# Designing a minibinder against 2-haloacid dehalogenase

An arginine stands out from one helix of the target, 2-haloacid dehalogenase, offering a partner both a positive tip and a long stem to lie against. Around it spreads a mostly helical surface of small polar side chains, scattered charges and a leucine–methionine patch. Every structure and binding outcome described here was computed, and none was measured.

Target sequence: MIDVLVLDVNETLTDMEPLRDGFEEVGLPRHGLDVWFAEILRDGFALTAVGEYVAFRDLAAGLLEERLVAAGIEPSDEKVTTVLSGFTRLPLHADVEPGLRRIHEAGIRIVTLTNGAAAMSENVFRNGGILPLLEHRLDVSVPRRWKPHPDAYRHAAEVCGVPVERMALAAVHPWDIDGAHRAGLQTAYVDRRRTPYPRTFSAPEILVPDFVELAEILQENAK

Starting binder sequence: GVLSPEEILRRAEKARKDGDIKELQDLLDHIRDNYKSEEAKETRHRLLAKTFHALMEVDERQDQ

Co-folded model of the target and the binder:
């Protein structure tokens, strides 16, 4: 049984495809989004592994400047922010609002926990109709350790006032599922990518294609 | 109506001082929706940059 559902944000709730328009706008190839986002996570994980912390926005900006230079494009704050401001307007995946509404109606508390900046998603959640369903919108700026470090998940437990075993993490990323599992949370893998789950990470306890099916499982368990 | 660049910057500065995150986000949307043309590109980029920095400044104040 769970009291709290903890949500990953980027790619799990948000459809990041519109950020490709920002890449194109500043002269970068649209497919560069994938490598850029992976590099941000890589560097955030690497810094966390050695006990250091840099915020998502700062890593994202620096790596984008590097990509602009490598492409022969003069970097500027204006180009960087054209891309980064796109995070404030991402659509939610279509299943998110109806799924989370049902989970909330079942009496399950809902919070978000992002390696990104929590405030960048507020408009996304408002426009997507889920902002009132979220009890807390958390990021890693307080623990200063990125997911999958256990301190990130323990921060969510501390804010919510519940032990980690009463919480479940829902995410599209196997590394987040594994990190949450190691921290003692239950795990729900949202299989959006249609790729095999890697054997290198702990298997999820729940596997669903979307939040509507997750809601069905969690409603049954709450009875 | 479409806000001029000067009005956008004035509203962004006021929202920055007031801590009005919703207004700053509404201004970002307004810029994206109304300054779409290739001819507006430099103006759009400048307005987005100034408005987005104001949003991040307010966010940092409230998260501290």
């Amino acid at each position: 049984m769970i009291d709290v559902l903890v949500l990953d944000v980027n790619e799990t709730l948000t459809d990041m495809e519109p950020l490709r328009d920002g890449f194109e706008e500043v002269g970068l190839p649209r497919h560069g989004l994938d490598v850029w986002f992976a590099e941000i996570l890589r560097d955030g994980f690497a810094l966390t592994a050695v006990g250091e912390y840099v915020a998502f926005r700062d890593l994202a900006a620096g790596l984008l400047e590097e990509r602009l230079v490598a492409a022969g494009i003069e970097p500027s704050d204006e180009k960087v922010t054209t891309v980064l401001s796109g995070f404030t307007r991402l659509p939610l995946h279509a299943d998110v609002e109806p799924g989370l509404r049902r989970i909330h109606e079942a009496g399950i508390r809902i919070v978000t926990l992002t390696n990104g900046a929590a405030a960048m998603s507020e408009n996304v959640f408002r426009n997507g109709g889920i902002l009132p369903l979220l009890e807390h919108r958390l990021d890693v700026s307080v623990p200063r350790r990125w997911k999958p470090h256990p301190d990130a998940y323990r921060h969510a437990a501390e804010v919510c006032g519940v032990p980690v075993e009463r919480m479940a993490l829902a995410a599209v990323h196997p590394w987040d599922i594994d990190g949450a599992h190691r921290a003692g949370l239950q795990t729900a893998y949202v299989d959006r990518r249609r790729t095999p789950y890697p054997r290198t990470f702990s298997a999820p306890e729940i596997l669903v294609p979307d939040f509507v099916e997750l809601a069905e499982i969690l409603q049954e368990n709450a009875k | 109506g479409v806000l001029s660049p000067e009005e956008i910057l004035r509203r962004a500065e006021k929202a920055r001082k007031d801590g009005d995150i919703k207004e700053l986000q509404d201004l970002l949307d307004h810029i994206r929706d109304n300054y779409k043309s290739e001819e507006a590109k430099e103006t759009r980029h400048r307005l987005l940059a100034k408005t987005f920095h104001a949003l991040m400044e307010v966010d940092e104040r409230q998260d501290q």

The 64-residue binder faced this surface with its second and third helices. Helix 2 lay by the target's Arg89 and Asn123, while helix 3 ran from the target's Glu25 past Leu84 and Met120 to Arg57. Mutations always refer to the binder, and each candidate was made from and compared with the running best, initially the starting design.

1. Let's talk about p.Asp29Glu/p.Arg32Lys, which was predicted to hurt binding badly. On binder helix 2, Asp29 had formed a salt bridge with target Arg89 and a hydrogen bond to Asn123, while the binder's Arg32 had hydrogen-bonded to target Thr88 and the Ser85 backbone. The candidate could not be placed reliably. Both charges were preserved, so altered reach or hydrogen-bond geometry may have been responsible, at either position.

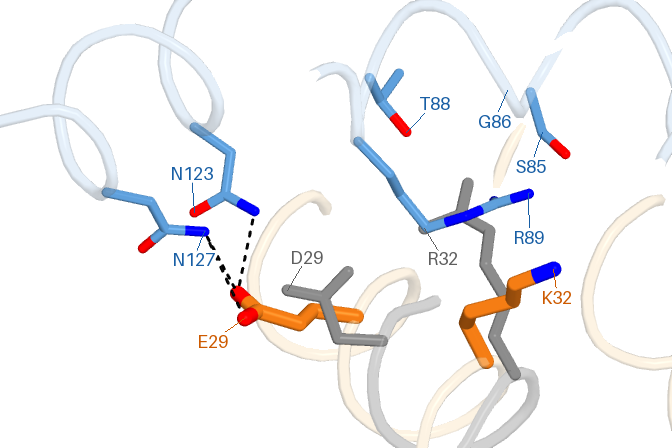
The p.Asp29Glu/p.Arg32Lys sites, with old side chains in gray, new ones in orange, and target residues including Ser85, Thr88, Arg89 and Asn123 in blue. Here and below, any dashes link polar atoms that lie close in one sampled model; the discussion ignores those that don't recur across predictions.

2. Per the model, p.Arg46Tyr/p.His53Leu probably lowered affinity a great deal. On binder helix 3, Arg46 had only grazed target Glu78, whereas His53 had hydrogen-bonded to target Asp77 and rested against Thr81. No dependable bound arrangement emerged. Leucine's side chain cannot hydrogen-bond to a carboxylate, which is a plausible cause, although the tyrosine may also have contributed.

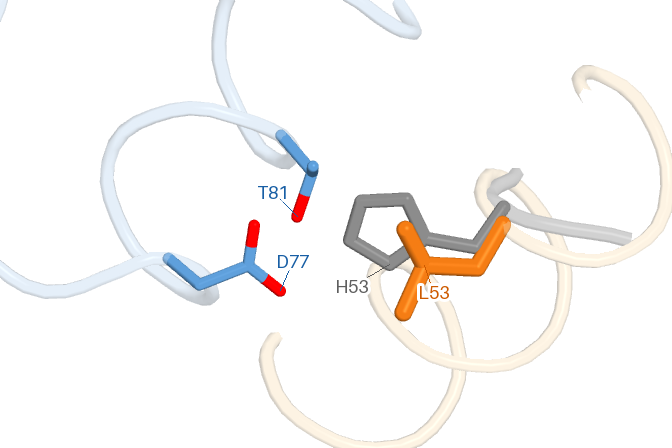
The p.His53Leu mutation, overlaid on the earlier design's pose, beside target Asp77 and Thr81.

3. What p.Glu60Gln did, basically, was reduce predicted binding. Glu60, near the end of binder helix 3, had formed a salt bridge with target Arg57. Glutamine has nearly the same shape but no charge, and with it the binder's placement became uncertain. This suggested that the charge helped to hold that end of the starting design.

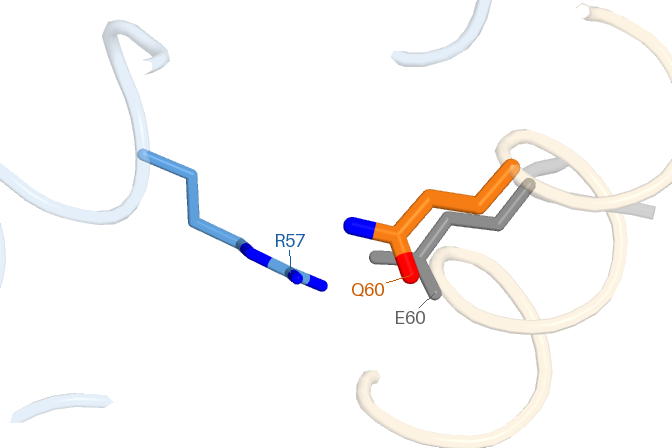
The p.Glu60Gln mutation beside target Arg57.

4. Consider p.Arg44Lys/p.Arg46Lys, which left predicted binding about the same. On binder helix 3, Lys44 kept the salt bridge to target Glu25, and Lys46 brushed target Glu78 as lightly as the arginine had. Binder Leu28 gained contact with target Thr88, and binder His45 with target Glu78 and, through a hydrogen bond, Thr82. Either positive side chain apparently served, and the starting design remained the running best.

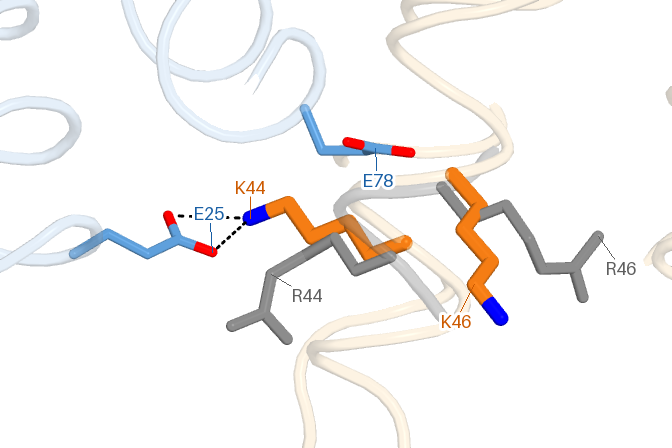
The p.Arg44Lys/p.Arg46Lys mutations with target Glu25 and Glu78.

5. Per the model, p.Arg32Phe probably boosted affinity. Binder Arg32 had hydrogen-bonded to the target's Thr88 and Ser85 backbone, but it had also held a positive charge close to Arg89. Phenylalanine gave up those bonds and still lay against Ser85 and Arg89. A neutral ring can cover an arginine without repelling it, which likely outweighed both the lost bonds and a new like-charge approach between binder Lys22 and target Arg126. This candidate became the running best.

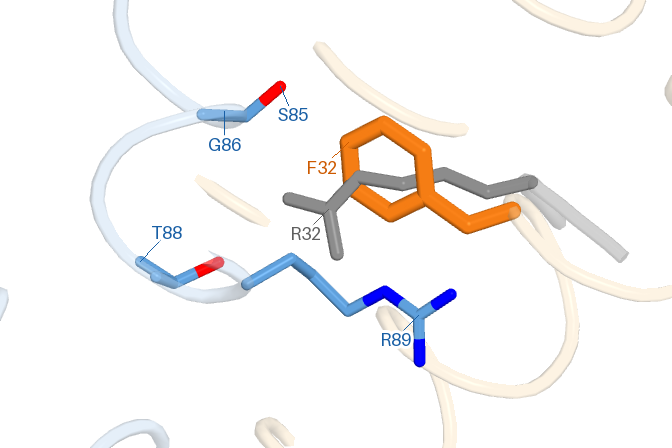
The p.Arg32Phe mutation among target Ser85, Gly86, Thr88 and Arg89.

6. Let's turn to p.Leu28Pro, which hurt modelled binding severely. Binder Leu28 had scarcely reached target Thr88, yet replacing it left no trustworthy bound structure. Proline lacks the backbone amide hydrogen that a helix needs, so it may have distorted helix 2. Losing leucine's own fit could have mattered too.

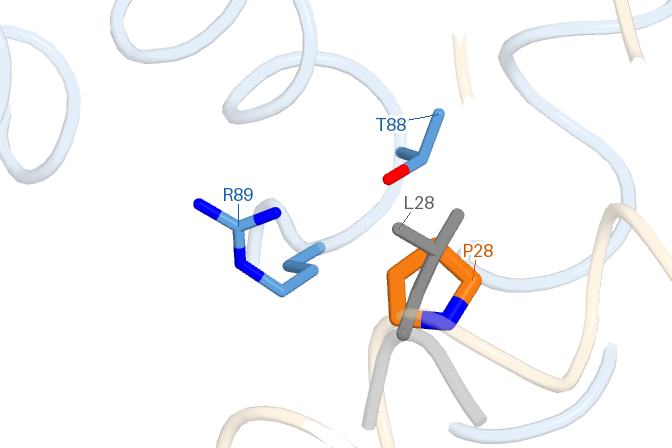
The p.Leu28Pro mutation near target Thr88 and Arg89.

7. According to the model, p.Asp29Leu/p.Lys41His probably lowered affinity sharply. In the running best, binder Asp29 formed salt bridges with target Arg89 and Arg126 and hydrogen bonds with Asn123 and Asn127. Binder Lys41, on helix 3, bonded to the backbone of target Glu25. The candidate found no convincing placement. Leucine seemed poorly suited to the polar, positive surroundings of position 29, but its effect could not be separated from the histidine's.

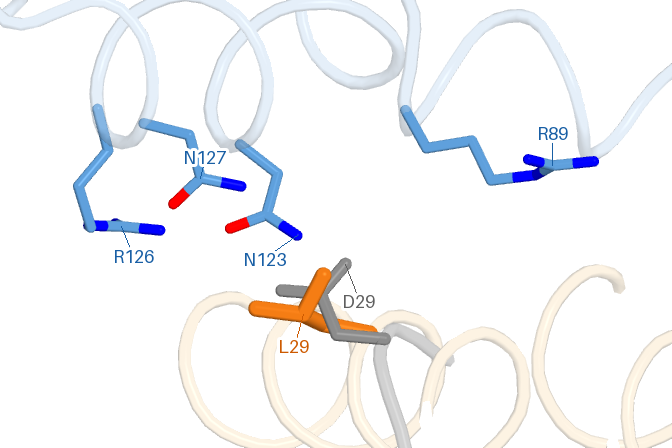
The p.Asp29Leu mutation with target Arg89, Asn123, Arg126 and Asn127.

8. What p.Lys22Arg/p.Asp29Phe did, in essence, was reduce expected binding. On binder helix 2, Arg22 sat against the similarly charged target Arg126, as lysine had. Binder Phe29 leaned on target Arg89, Asn123 and Asn127 without aspartate's polar bonds. Elsewhere, binder Asp33 lost its salt bridge to target Arg89, while binder Gln25 gained hydrogen bonds to target Ala119 and Asn123. The new contacts apparently did not repay the lost charge pairing, though neither mutation was tested alone.

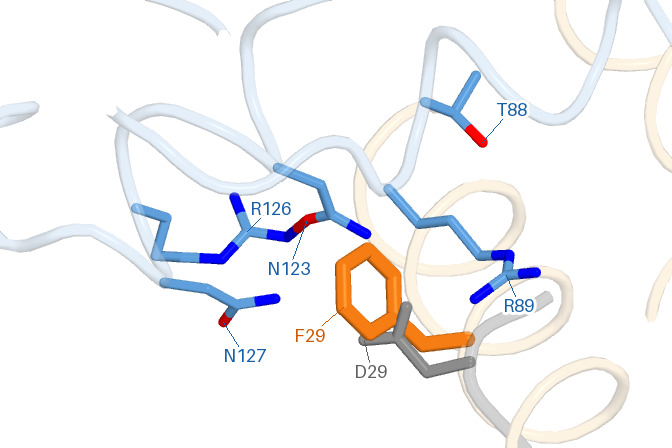
The p.Asp29Phe mutation with target Thr88, Arg89, Asn123, Arg126 and Asn127.

9. Let's talk about p.Gln25His/p.Phe32Tyr, which made little difference to predicted binding. On binder helix 2, Gln25 had rested on target Asn123. Histidine kept that contact, reached Thr88 and Met120, and hydrogen-bonded to the Ala119 backbone. Binder Tyr32 retained the ring's packing and added hydrogen bonds to target Ser85 and the Gly86 backbone, while binder Asp59 came near the similarly charged target Asp139. The added contacts brought no net gain, and neither mutation was carried forward from this candidate.

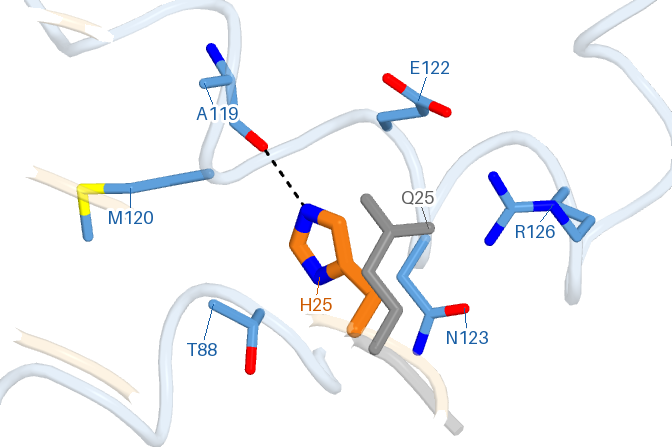
The p.Gln25His mutation with target residues including Thr88, Ala119, Met120 and Asn123.

10. Per the model, p.Leu28Tyr probably lowered affinity by a wide margin. Binder Leu28 had made only glancing contact with target Thr88, and with tyrosine the complex could not be modelled reliably. So faint a contact did not explain the loss, but the larger ring may have crowded the interface or the binder's own helices.

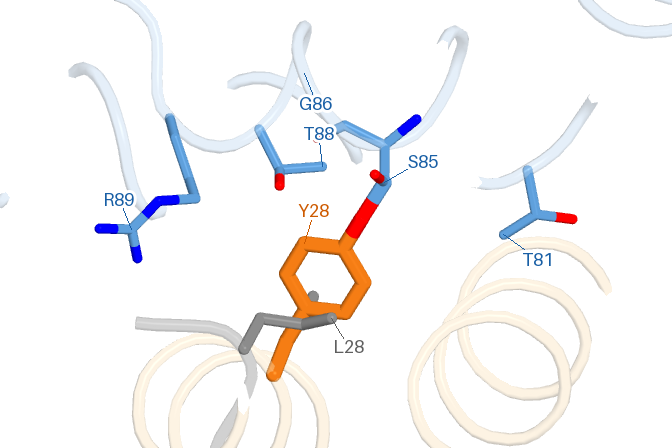
The p.Leu28Tyr mutation near target Thr81, Ser85, Thr88 and Arg89.

11. What p.Asp59Glu did, basically, was reduce computed binding steeply. Both acids, late in binder helix 3, lay against target Ala119. The only other difference was that binder Lys22 no longer held its charge near target Arg126. The contacts did not explain why one extra methylene group cost so much.

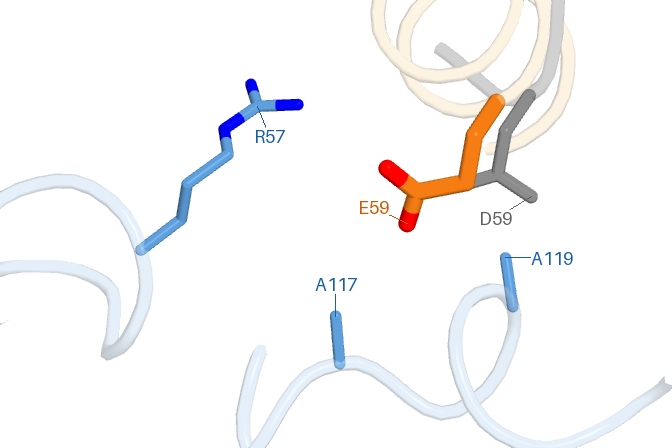
The p.Asp59Glu mutation with target Arg57, Ala117 and Ala119.

12. Consider p.Ile21Arg/p.Phe52Asn, which was predicted to hurt binding greatly. Ile21, on binder helix 2, had just skimmed target Glu122. Phe52, on binder helix 3, had nestled among the target's Thr81, Leu84, Ser85, Thr88 and Met120. The candidate had no clear docking position. A small polar amide would cover this partly hydrophobic patch poorly, making the lost ring the likelier cause, although the arginine could not be ruled out.

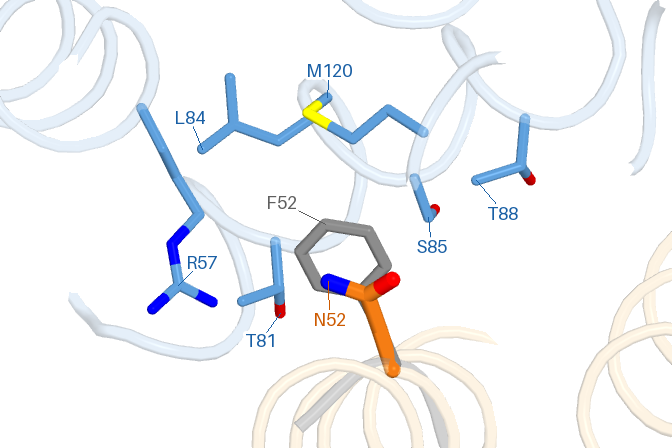
The p.Phe52Asn mutation, overlaid on the earlier design's pose, among target Thr81, Leu84, Ser85, Thr88 and Met120.

13. Per the model, p.Gln25His probably boosted affinity. Where glutamine had touched target Asn123, the binder's histidine also lay against target Thr88 and hydrogen-bonded to the Ala119 backbone. The like-charge approach of binder Lys22 to target Arg126 disappeared as well. A compact ring that both packs and donates a hydrogen bond seemed to suit this spot, which suggested that Tyr32 had offset its benefit in candidate 9. His25 joined Phe32 in the running best.

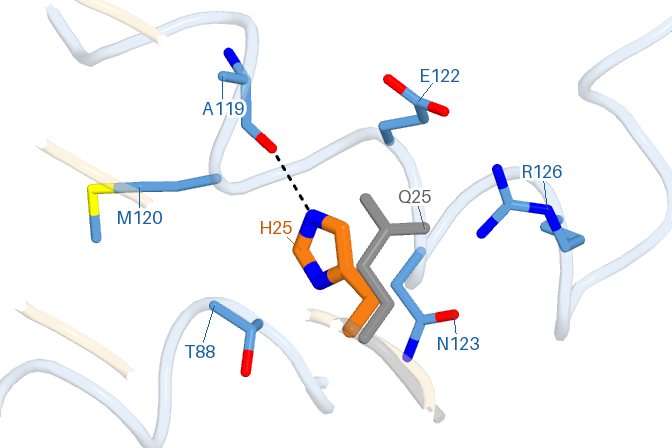
The p.Gln25His mutation beside target Thr88, Ala119, Met120 and Asn123.

14. What p.Leu28Tyr did alongside His25, basically, was reduce predicted binding drastically. Binder Leu28 now sat against target Thr88, and tyrosine again left the complex without a credible arrangement. The same result in two backgrounds strengthened the inference that this position had little room for a large ring.

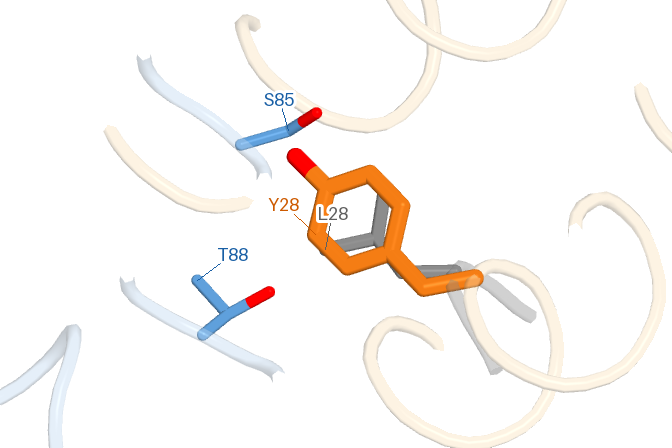
The p.Leu28Tyr mutation beside target Ser85 and Thr88.

15. Let's talk about p.Leu48Asn/p.His53Asn, which was predicted to help binding. On binder helix 3, Leu48 had hardly met target Thr82 and Ser85, whereas asparagine hydrogen-bonded to Ser85 and the Thr81 backbone. Binder Asn53 gave up histidine's packing, kept a hydrogen bond to target Asp77 and added one to Arg57. An amide both donates and accepts, which may explain the fit, though neither mutation was isolated. On helix 2, Leu28 left target Thr88, Phe32 left target Ser85, and Asp29 lost its salt bridge to target Arg89. Both mutations were carried forward.

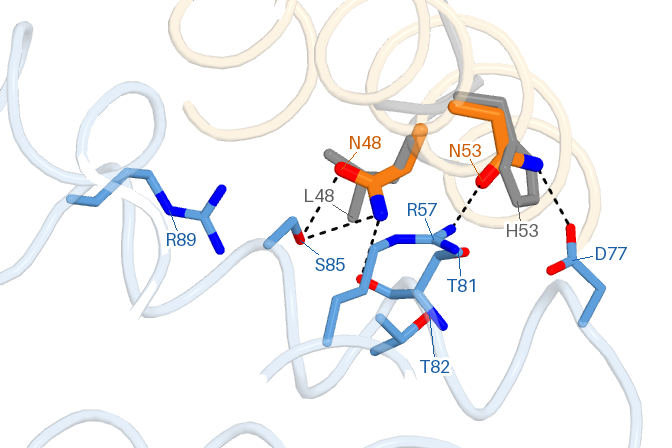
The p.Leu48Asn/p.His53Asn mutations with target Arg57, Asp77, Thr81, Thr82 and Ser85.

Candidate 15 was the best design overall. It carried p.Gln25His/p.Arg32Phe/p.Leu48Asn/p.His53Asn, had a confidently modelled interface, and was predicted to bind far better than the starting design.

Final binder sequence: GVLSPEEILRRAEKARKDGDIKELHDLLDHIFDNYKSEEAKETRHRLNAKTFNALMEVDERQDQ

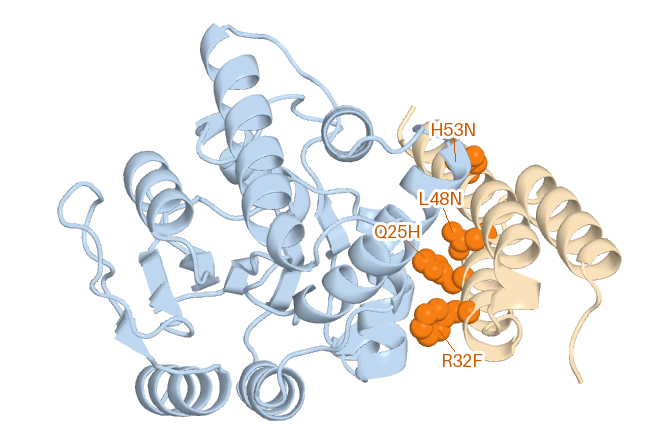
The whole final complex, with the target in pale blue, the binder in pale orange, and side chains that differ from the start as orange spheres.

For this target, the predictions favored a few well-placed rings surrounded by polar partners. On binder helix 2, they preferred phenylalanine at 32 against target Arg89, and histidine at 25 between target Thr88, Ala119 and Asn123. Leucine was best kept at 28, and every candidate that replaced Asp29 fared worse, although each also carried another mutation.

On binder helix 3, the favored design held Phe52 over the target's Leu84 and Met120, with asparagines at 48 and 53 to meet target Ser85, Asp77 and Arg57. It kept aspartate at 59 and a positive side chain at 44 for target Glu25. Glutamate was preferred to glutamine at 60, though its salt bridge was absent from the final model.

The predictions argued against arginine at binder position 32, proline or tyrosine at 28, and a longer acid at 59. Less certainly, because the mutations came in pairs, they disfavored hydrophobic side chains at 29 and 53 and a small polar one at 52.